The binder covers the exposed edge of a β-sheet, the adjoining sheet face, and a helix lying beside that edge. This surface belongs to a DUF4410 domain-containing protein from an unclassified Planctomycetota bacterium, and the sequence shown may be just one domain of it.

Target sequence: MKSLGGPNALDRFTAVGVDSFDPSPMLGAVPSSFAGPVQTAVVKRLIETQMFSSVAKGAPAPGGVLIRGKFVDFDPGGSAFRAVGFGVDPFLTAQIELVDTASNQVLGVAMVTGTIKSAVRTGSAELADGIAKAVKGLVEQHHTKRE

Starting 74-residue minibinder: DEDEDEEREALARVMLALLREMRLLPRSDNEALFRSYASRLRRLSKSRFAIYFRRTDDSLTLSFFFANDDDDDD

Computed backbone of the complex, before any changes:
Amino acid sequence: MKSLGGPNALDRFTAVGVDSFDPSPMLGAVPSSFAGPVQTAVVKRLIETQMFSSVAKGAPAPGGVLIRGKFVDFDPGGSAFRAVGFGVDPFLTAQIELVDTASNQVLGVAMVTGTIKSAVRTGSAELADGIAKAVKGLVEQHHTKRE
Amino acid sequence: DEDEDEEREALARVMLALLREMRLLPRSDNEALFRSYASRLRRLSKSRFAIYFRRTDDSLTLSFFFANDDDDDD
Repeated sequence: MKSLGGPNALDRFTAVGVDSFDPSPMLGAVPSSFAGPVQTAVVKRLIETQMFSSVAKGAPAPGGVLIRGKFVDFDPGGSAFRAVGFGVDPFLTAQIELVDTASNQVLGVAMVTGTIKSAVRTGSAELADGIAKAVKGLVEQHHTKRE
Repeated sequence: DEDEDEEREALARVMLALLREMRLLPRSDNEALFRSYASRLRRLSKSRFAIYFRRTDDSLTLSFFFANDDDDDD
């Protein structure tokens, strides 16, 4: 049987870990202080799913899946000329990998973007939560246990 | 495996390019834009995974999950 990246790909994991996101691909463009809030927000949103018996910062409990990421795109907003229109919503994009830590096999790759629809231009908490909501949705898409 | 790492990064670059275009176009165009990239994404992946995207008001996700690769494809 072919192992698919379908809706059940994460079902076999009861533990998840969330690494600190790497800001280095956006050298000088993304404040390094965004990594902590993103990690914290992702952990919080994963706990809310109730799909895992443990959710950790950094390495998961043994046999768990690791979510690791790096920031690959960012706009603090307020500079409208290139976006055509009237103010650009701020956004932050991360490249995500999901890793089976028992085998060190990469299970999947994702690009996730969080955006701010409010007047807050550079709010790290709102961008972090946008990323975290995207990661929560990604996990829910690939895990059948829901509460 | 160094070859698989390079394939993942090449795939990631195409995913980022697609996601950047999705943000520049109306939401109604996102599905068609995704489909226009689909064959390129499948070739880069050698059809080893499922491709998903999801859009909400404050987030956009494009994801690939890898299947185990062997000779039992139909």

All structures and binding outcomes here are computed predictions, and none has been measured in the lab.

The binder's second strand and its flanking loops (residues 58 to 66) run along the target's edge from T115 to L107, joined to it by backbone hydrogen bonds. The binder's first helix lies across the sheet face, forming salt bridges with target K70, D73 and E97. A script chooses changes to the binder, and each candidate is compared with the parent, the best design so far.

## Candidate 1

T61K + F65L is predicted to be very harmful. In the parent's second strand, T61 rests against target V112, while F65 fills a largely nonpolar pocket that includes target A9, L10, L98, L107, L138 and H142. The candidate cannot be placed reliably on the target. Leucine may underfill the pocket, or lysine may bring a charge into a greasy spot, but the pair does not separate these explanations.

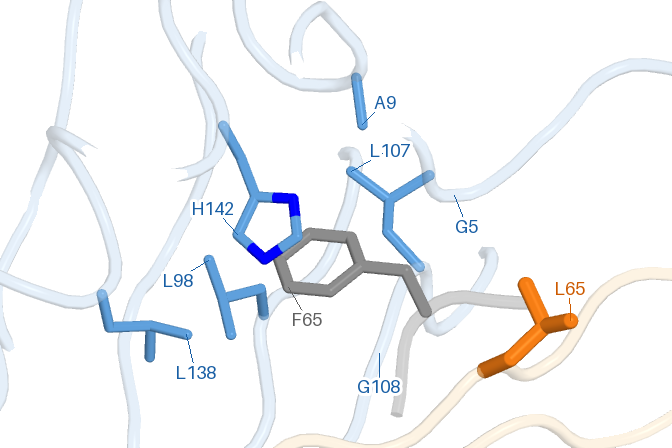
F65L, overlaid on the parent's pose near target A9, L98, L107, L138 and H142, with the old side chain gray, the new one orange and target residues blue. Each close-up shows one of several predicted models, with close polar atoms joined by dashes; the description keeps to bonds found in a majority of the models.

## Candidate 2

F65M + D72N is predicted to be harmless but brings no gain, so the parent stays. M65 keeps target G5, L98, L107 and H142 and adds L4, while losing A9, L10, G108 and L138. A flexible nonpolar chain can apparently stand in for the ring. Binder loop residue 72 only grazes target M1 before the change and makes no lasting contact after it.

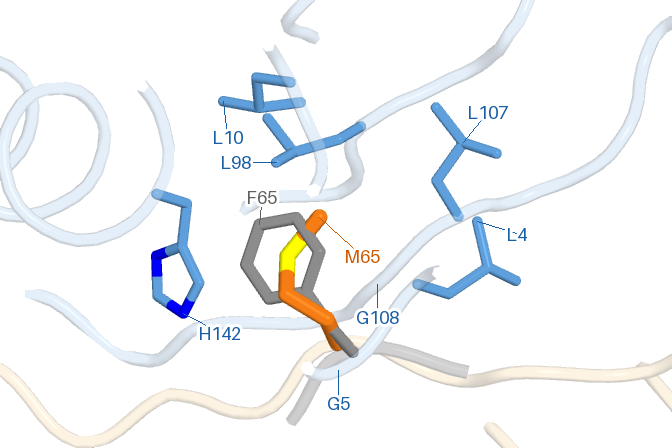
F65M among target L4, G5, L98, L107 and H142.

## Candidate 3

R54N is predicted to be neutral and is not kept. In the binder's first strand, R54 donates a hydrogen bond to the backbone of target G137, whereas the shorter asparagine merely brushes target Q141. That bond seems to contribute little.

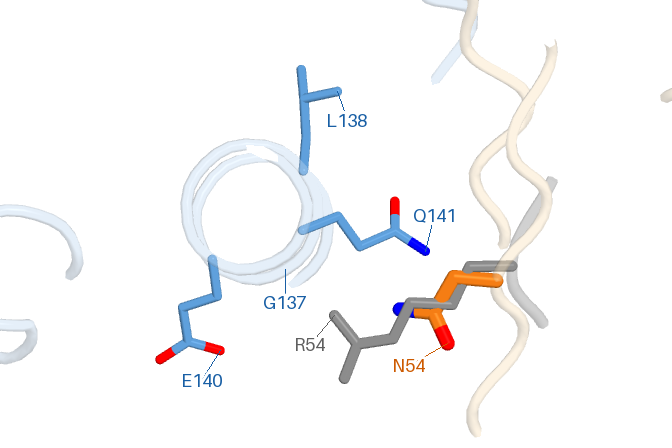
R54N beside target G137, E140 and Q141.

## Candidate 4

With F66M, the predicted effect is again neutral. F66, in the loop after the second strand, lies against target V106, L107 and V109. Methionine gives up this packing but retains the backbone bond to L107 and adds one to target G5. The main chain may matter more here than the ring.

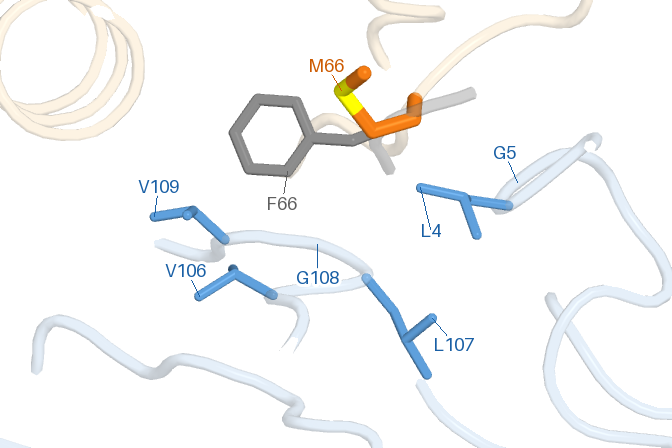
F66M near target G5, V106, L107 and V109.

## Candidate 5

F64N is predicted to be harmless, without displacing the parent. Both residues make the same backbone hydrogen bond to target V109. Strand pairing uses main-chain atoms, which probably explains why so different a side chain is tolerated.

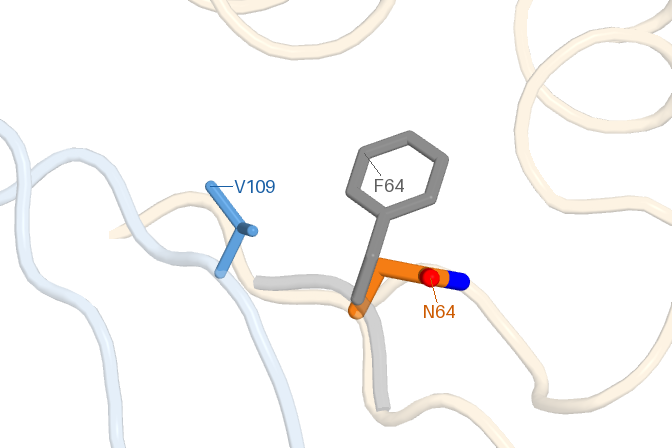
F64N opposite target V109.

## Candidate 6

R23L + D58N comes out neutral in the prediction and is set aside. On the binder's first helix, L23 loses arginine's salt bridge to target D73, but still touches F91 and reaches T113. In the loop before the second strand, N58 trades a salt bridge with target K133 for a hydrogen bond and packing, and stays paired with the T115 backbone. Neither salt bridge looks essential, though the new contacts may compensate.

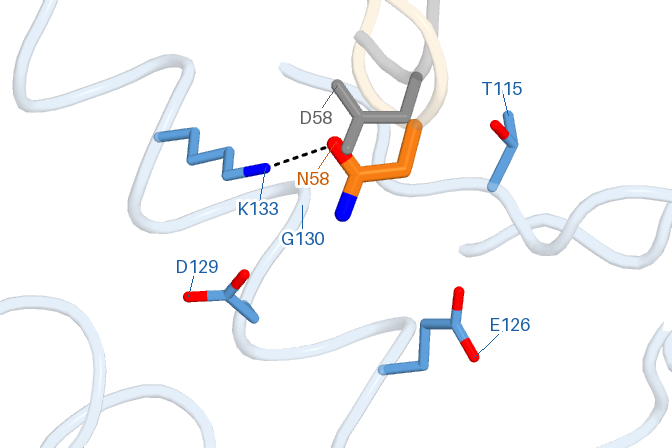
D58N near target T115, G130 and K133.

## Candidate 7

L16V + L62Q is predicted to be harmful. In the parent, L16 reaches from the first helix to target V72 and M111, and L62 pairs with the M111 backbone. No dependable bound structure emerges for the candidate. Valine is shorter and less suited to a helix, while glutamine makes a nonpolar strand position polar, so either could be responsible.

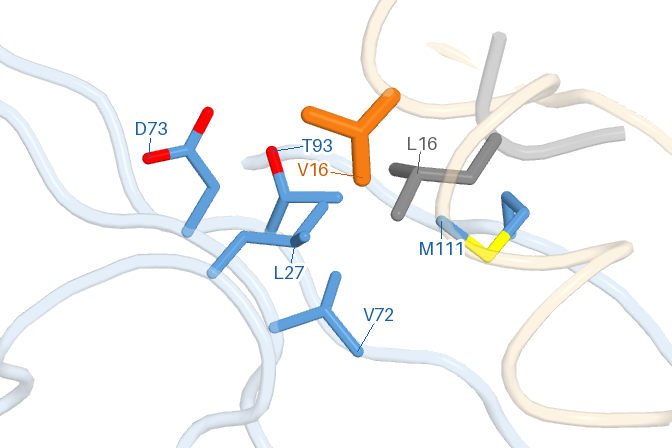
L16V near target V72, D73, T93 and M111.

## Candidate 8

At the same positions, L16M + L62H is predicted to be very harmful. The binder's placement is again too uncertain to show what becomes of the contacts with target V72 and M111. Methionine is a fairly mild replacement for leucine, so suspicion falls on the polar residue at binder position 62 in both candidates. Neither tests that change alone.

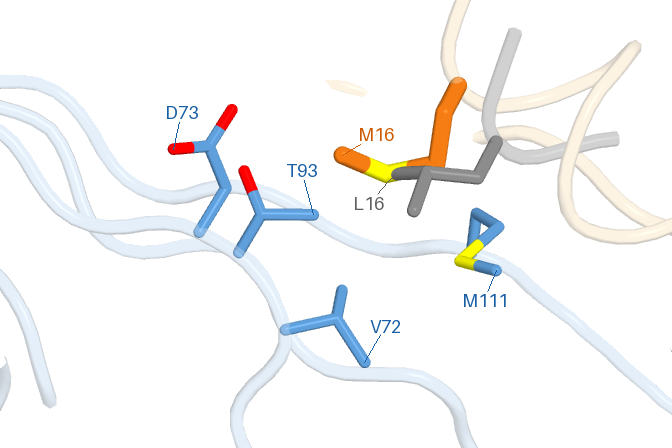
L16M near target V72, T93 and M111.

## Candidate 9

Y52T is predicted to be harmless, and the parent is retained. The tyrosine, in the binder's first strand, leans on target Q141 and H142, while threonine makes only glancing contact with Q141. Binder D58 also loses a hydrogen bond to target T115. Covering this end of the target's helix appears optional.

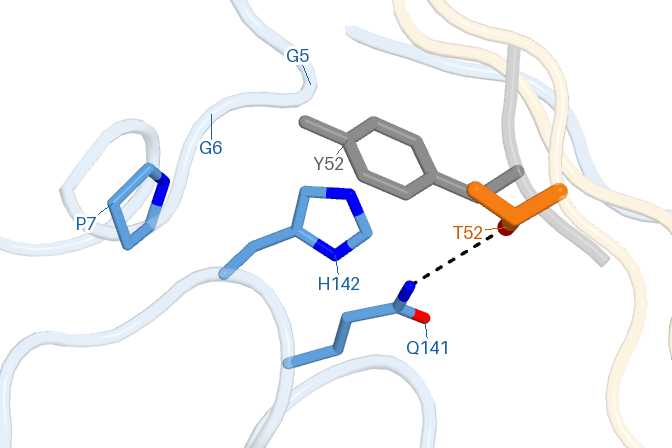
Y52T beside target Q141 and H142.

## Candidate 10

L60I + F66I is predicted to be helpful and becomes the parent. I60 preserves the backbone bond to target T113. I66 sheds the ring's packing and bonds to the backbones of target G5 and L107, while binder R54 gains contact with target Q141.

Methionine makes those same bonds at position 66 without benefit. The gain may therefore come from I60, whose β-branched side chain favors a strand, but the two changes are not separated.

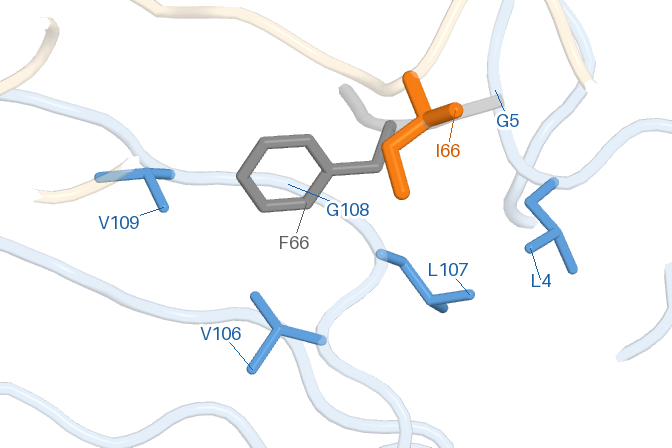
F66I near target G5, V106, L107 and V109.

## Candidate 11

For I66L the prediction is neutral, so isoleucine stays. Leucine loses the backbone bond to target G5, keeps the one to L107, and settles against Q105 and L107. Binder position 66 seems to accept a range of nonpolar shapes, all of which preserve the L107 bond.

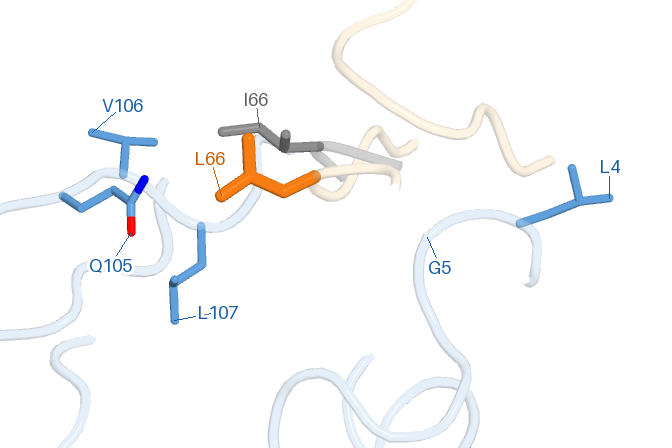
I66L near target G5, Q105 and L107.

## Candidate 12

S59T is predicted to be helpful and is carried forward. At the start of the second strand, serine and threonine both touch target A134. Elsewhere, binder R54 loses contact with target Q141, and D58 loses a hydrogen bond to target T115. The contacts do not explain the gain, though threonine's preference for strands might.

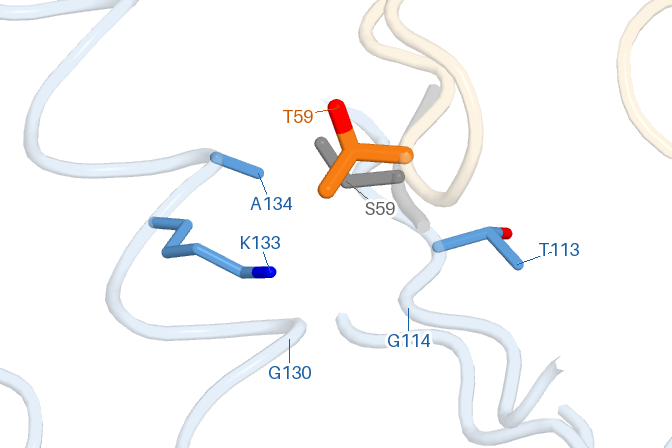
S59T near target G130, K133 and A134.

## Candidate 13

F64Y + F65M is predicted to be helpful, giving a new parent. Y64 pairs with and lies against target V109, just as phenylalanine does in the parent. M65 gives up target L138 but adds G5, L98 and L107, and binder I66 picks up target V106. F65M brings no gain in candidate 2, which hints at a role for tyrosine, although the backgrounds differ and neither change is isolated.

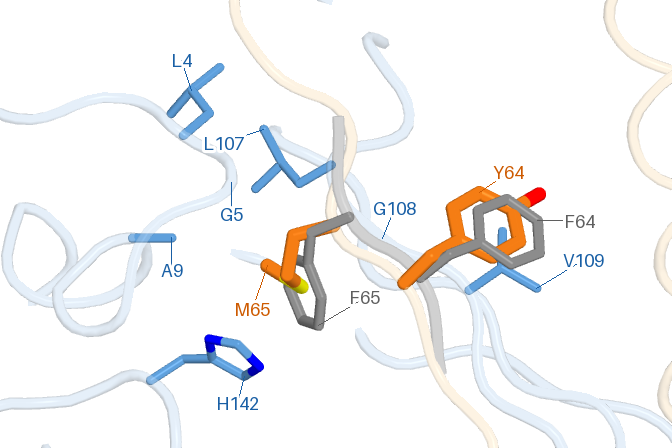
F64Y + F65M near target G5, A9, L107, V109 and H142.

## Candidate 14

The prediction for D3E + M65F is helpful too, and both changes are kept. Binder residue 3, in the first helix, has no persistent contact with the target in either form. The restored F65 holds all of methionine's contacts and adds target L10 and L138. A fuller pocket is a plausible cause, but glutamate also suits a helix better than aspartate and may contribute.

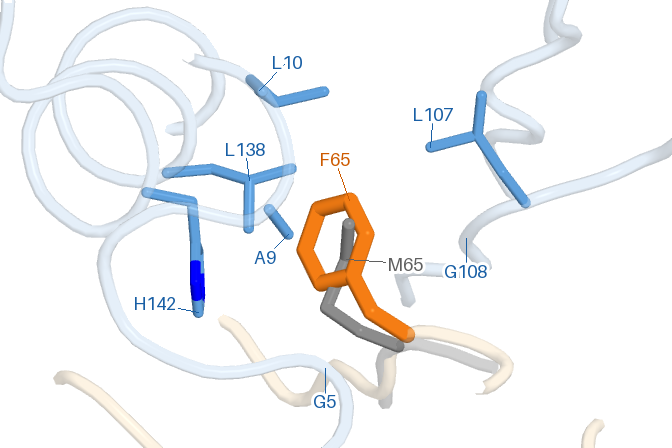
M65F among target A9, L10, L107, L138 and H142.

## Candidate 15

F49A + F65H is predicted to be very harmful. H65 only skims target L4, G5, A9, L107 and G108, losing phenylalanine's contacts with L10, L98, L138 and H142. Its smaller, polar ring probably suits this pocket poorly. Binder loop residue F49 has no regular target contact and A49 just grazes target L4, but removing that ring could also disturb the binder's fold.

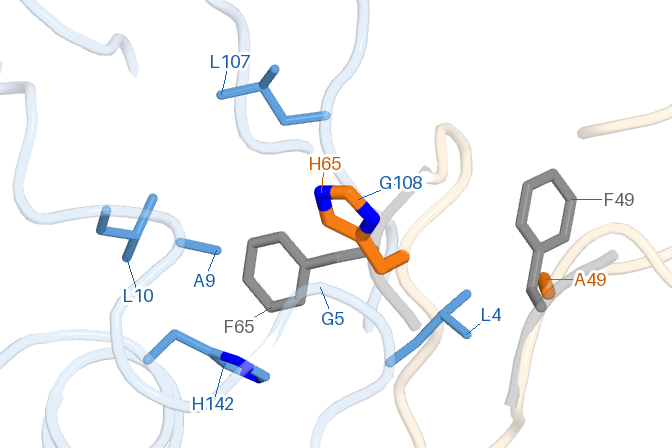
F49A + F65H near target L4, A9, L10, L107 and H142.

## Candidate 16

F53L + T61V is predicted to be harmless, leaving the parent in place. V61 extends threonine's contact with target V112 to A134 and L138, as suits a nonpolar side chain. In the first strand, L53 makes a backbone hydrogen bond to target Q141, where F53 has no stable contact. Binder R54 also gains a salt bridge to target E140, yet these additions yield no net advantage.

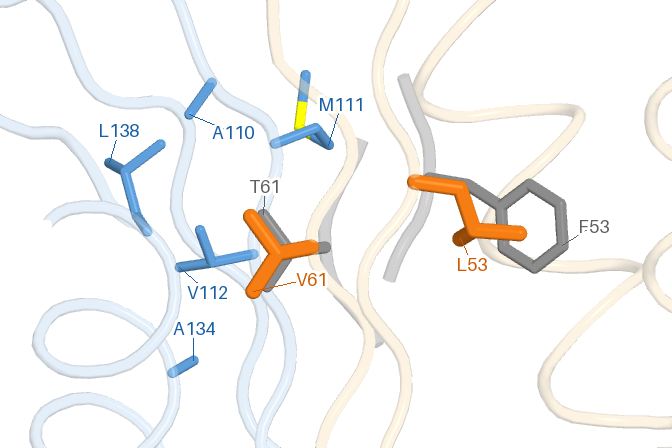
F53L + T61V near target V112, A134 and L138.

## Candidate 17

T61V + N68D is predicted to be harmful and is dropped. V61 again reaches target V112, A134 and L138, and binder loop residue 68 has no consistent target contact before or after. Binder E9 loses its hydrogen bond to target Q95, and I66 its contact with target V106. Since valine is tolerated in candidate 16, the extra negative charge in an already acidic tail is a suspect, though the contacts cannot confirm this.

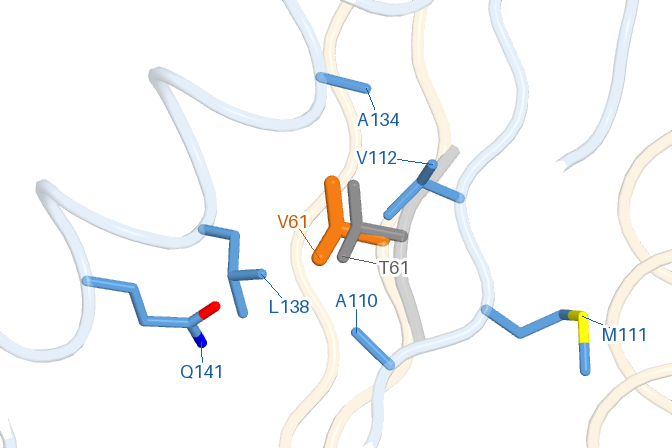
T61V near target V112, A134 and L138.

## The resulting design

Candidate 14 is the best overall, with a confidently modelled interface and predicted binding far better than the start's. It carries D3E + S59T + L60I + F64Y + F66I.

Final sequence: DEEEDEEREALARVMLALLREMRLLPRSDNEALFRSYASRLRRLSKSRFAIYFRRTDDTITLSYFIANDDDDDD

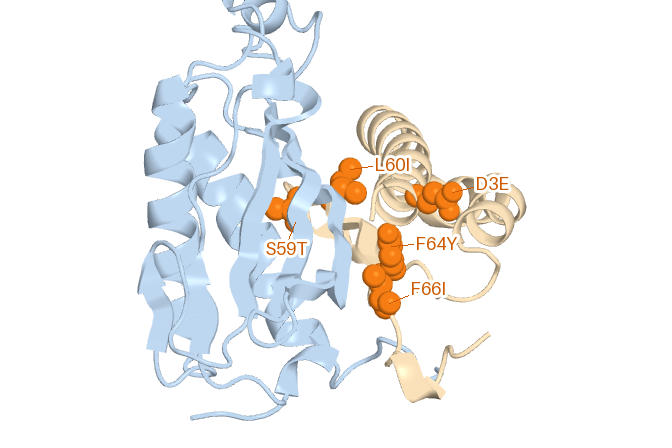
The whole final complex, with the target pale blue, the binder pale orange and side chains that differ from the start as orange spheres.

## What this target wants

The predictions favor a binder strand paired with the target's edge, with binder positions 58, 60, 62, 64 and 66 bonded to the backbones of target T115, T113, M111, V109 and L107. They favor β-branched threonine at binder position 59 and isoleucine at 60, although only the former is tested alone. Tyrosine at 64 and isoleucine at 66 appear in the best design, but both positions tolerate alternatives.

The main side-chain anchor appears to be binder position 65, in the pocket around target L10, L98, L107 and L138. Phenylalanine is preferred there, and methionine is workable. The predictions also favor keeping leucine at binder positions 16 and 62, beside target M111, and a small uncharged residue at 61, against target V112. The binder's helix retains salt bridges from R8, E9 and R20 to target E97, K70 and D73, which remain untested. Its Y52 and R54 appear replaceable.

The changes to avoid, each seen only within a pair predicted to be harmful, are chiefly polar residues at binder position 62, histidine or leucine at 65, lysine at 61 and possibly aspartate at 68.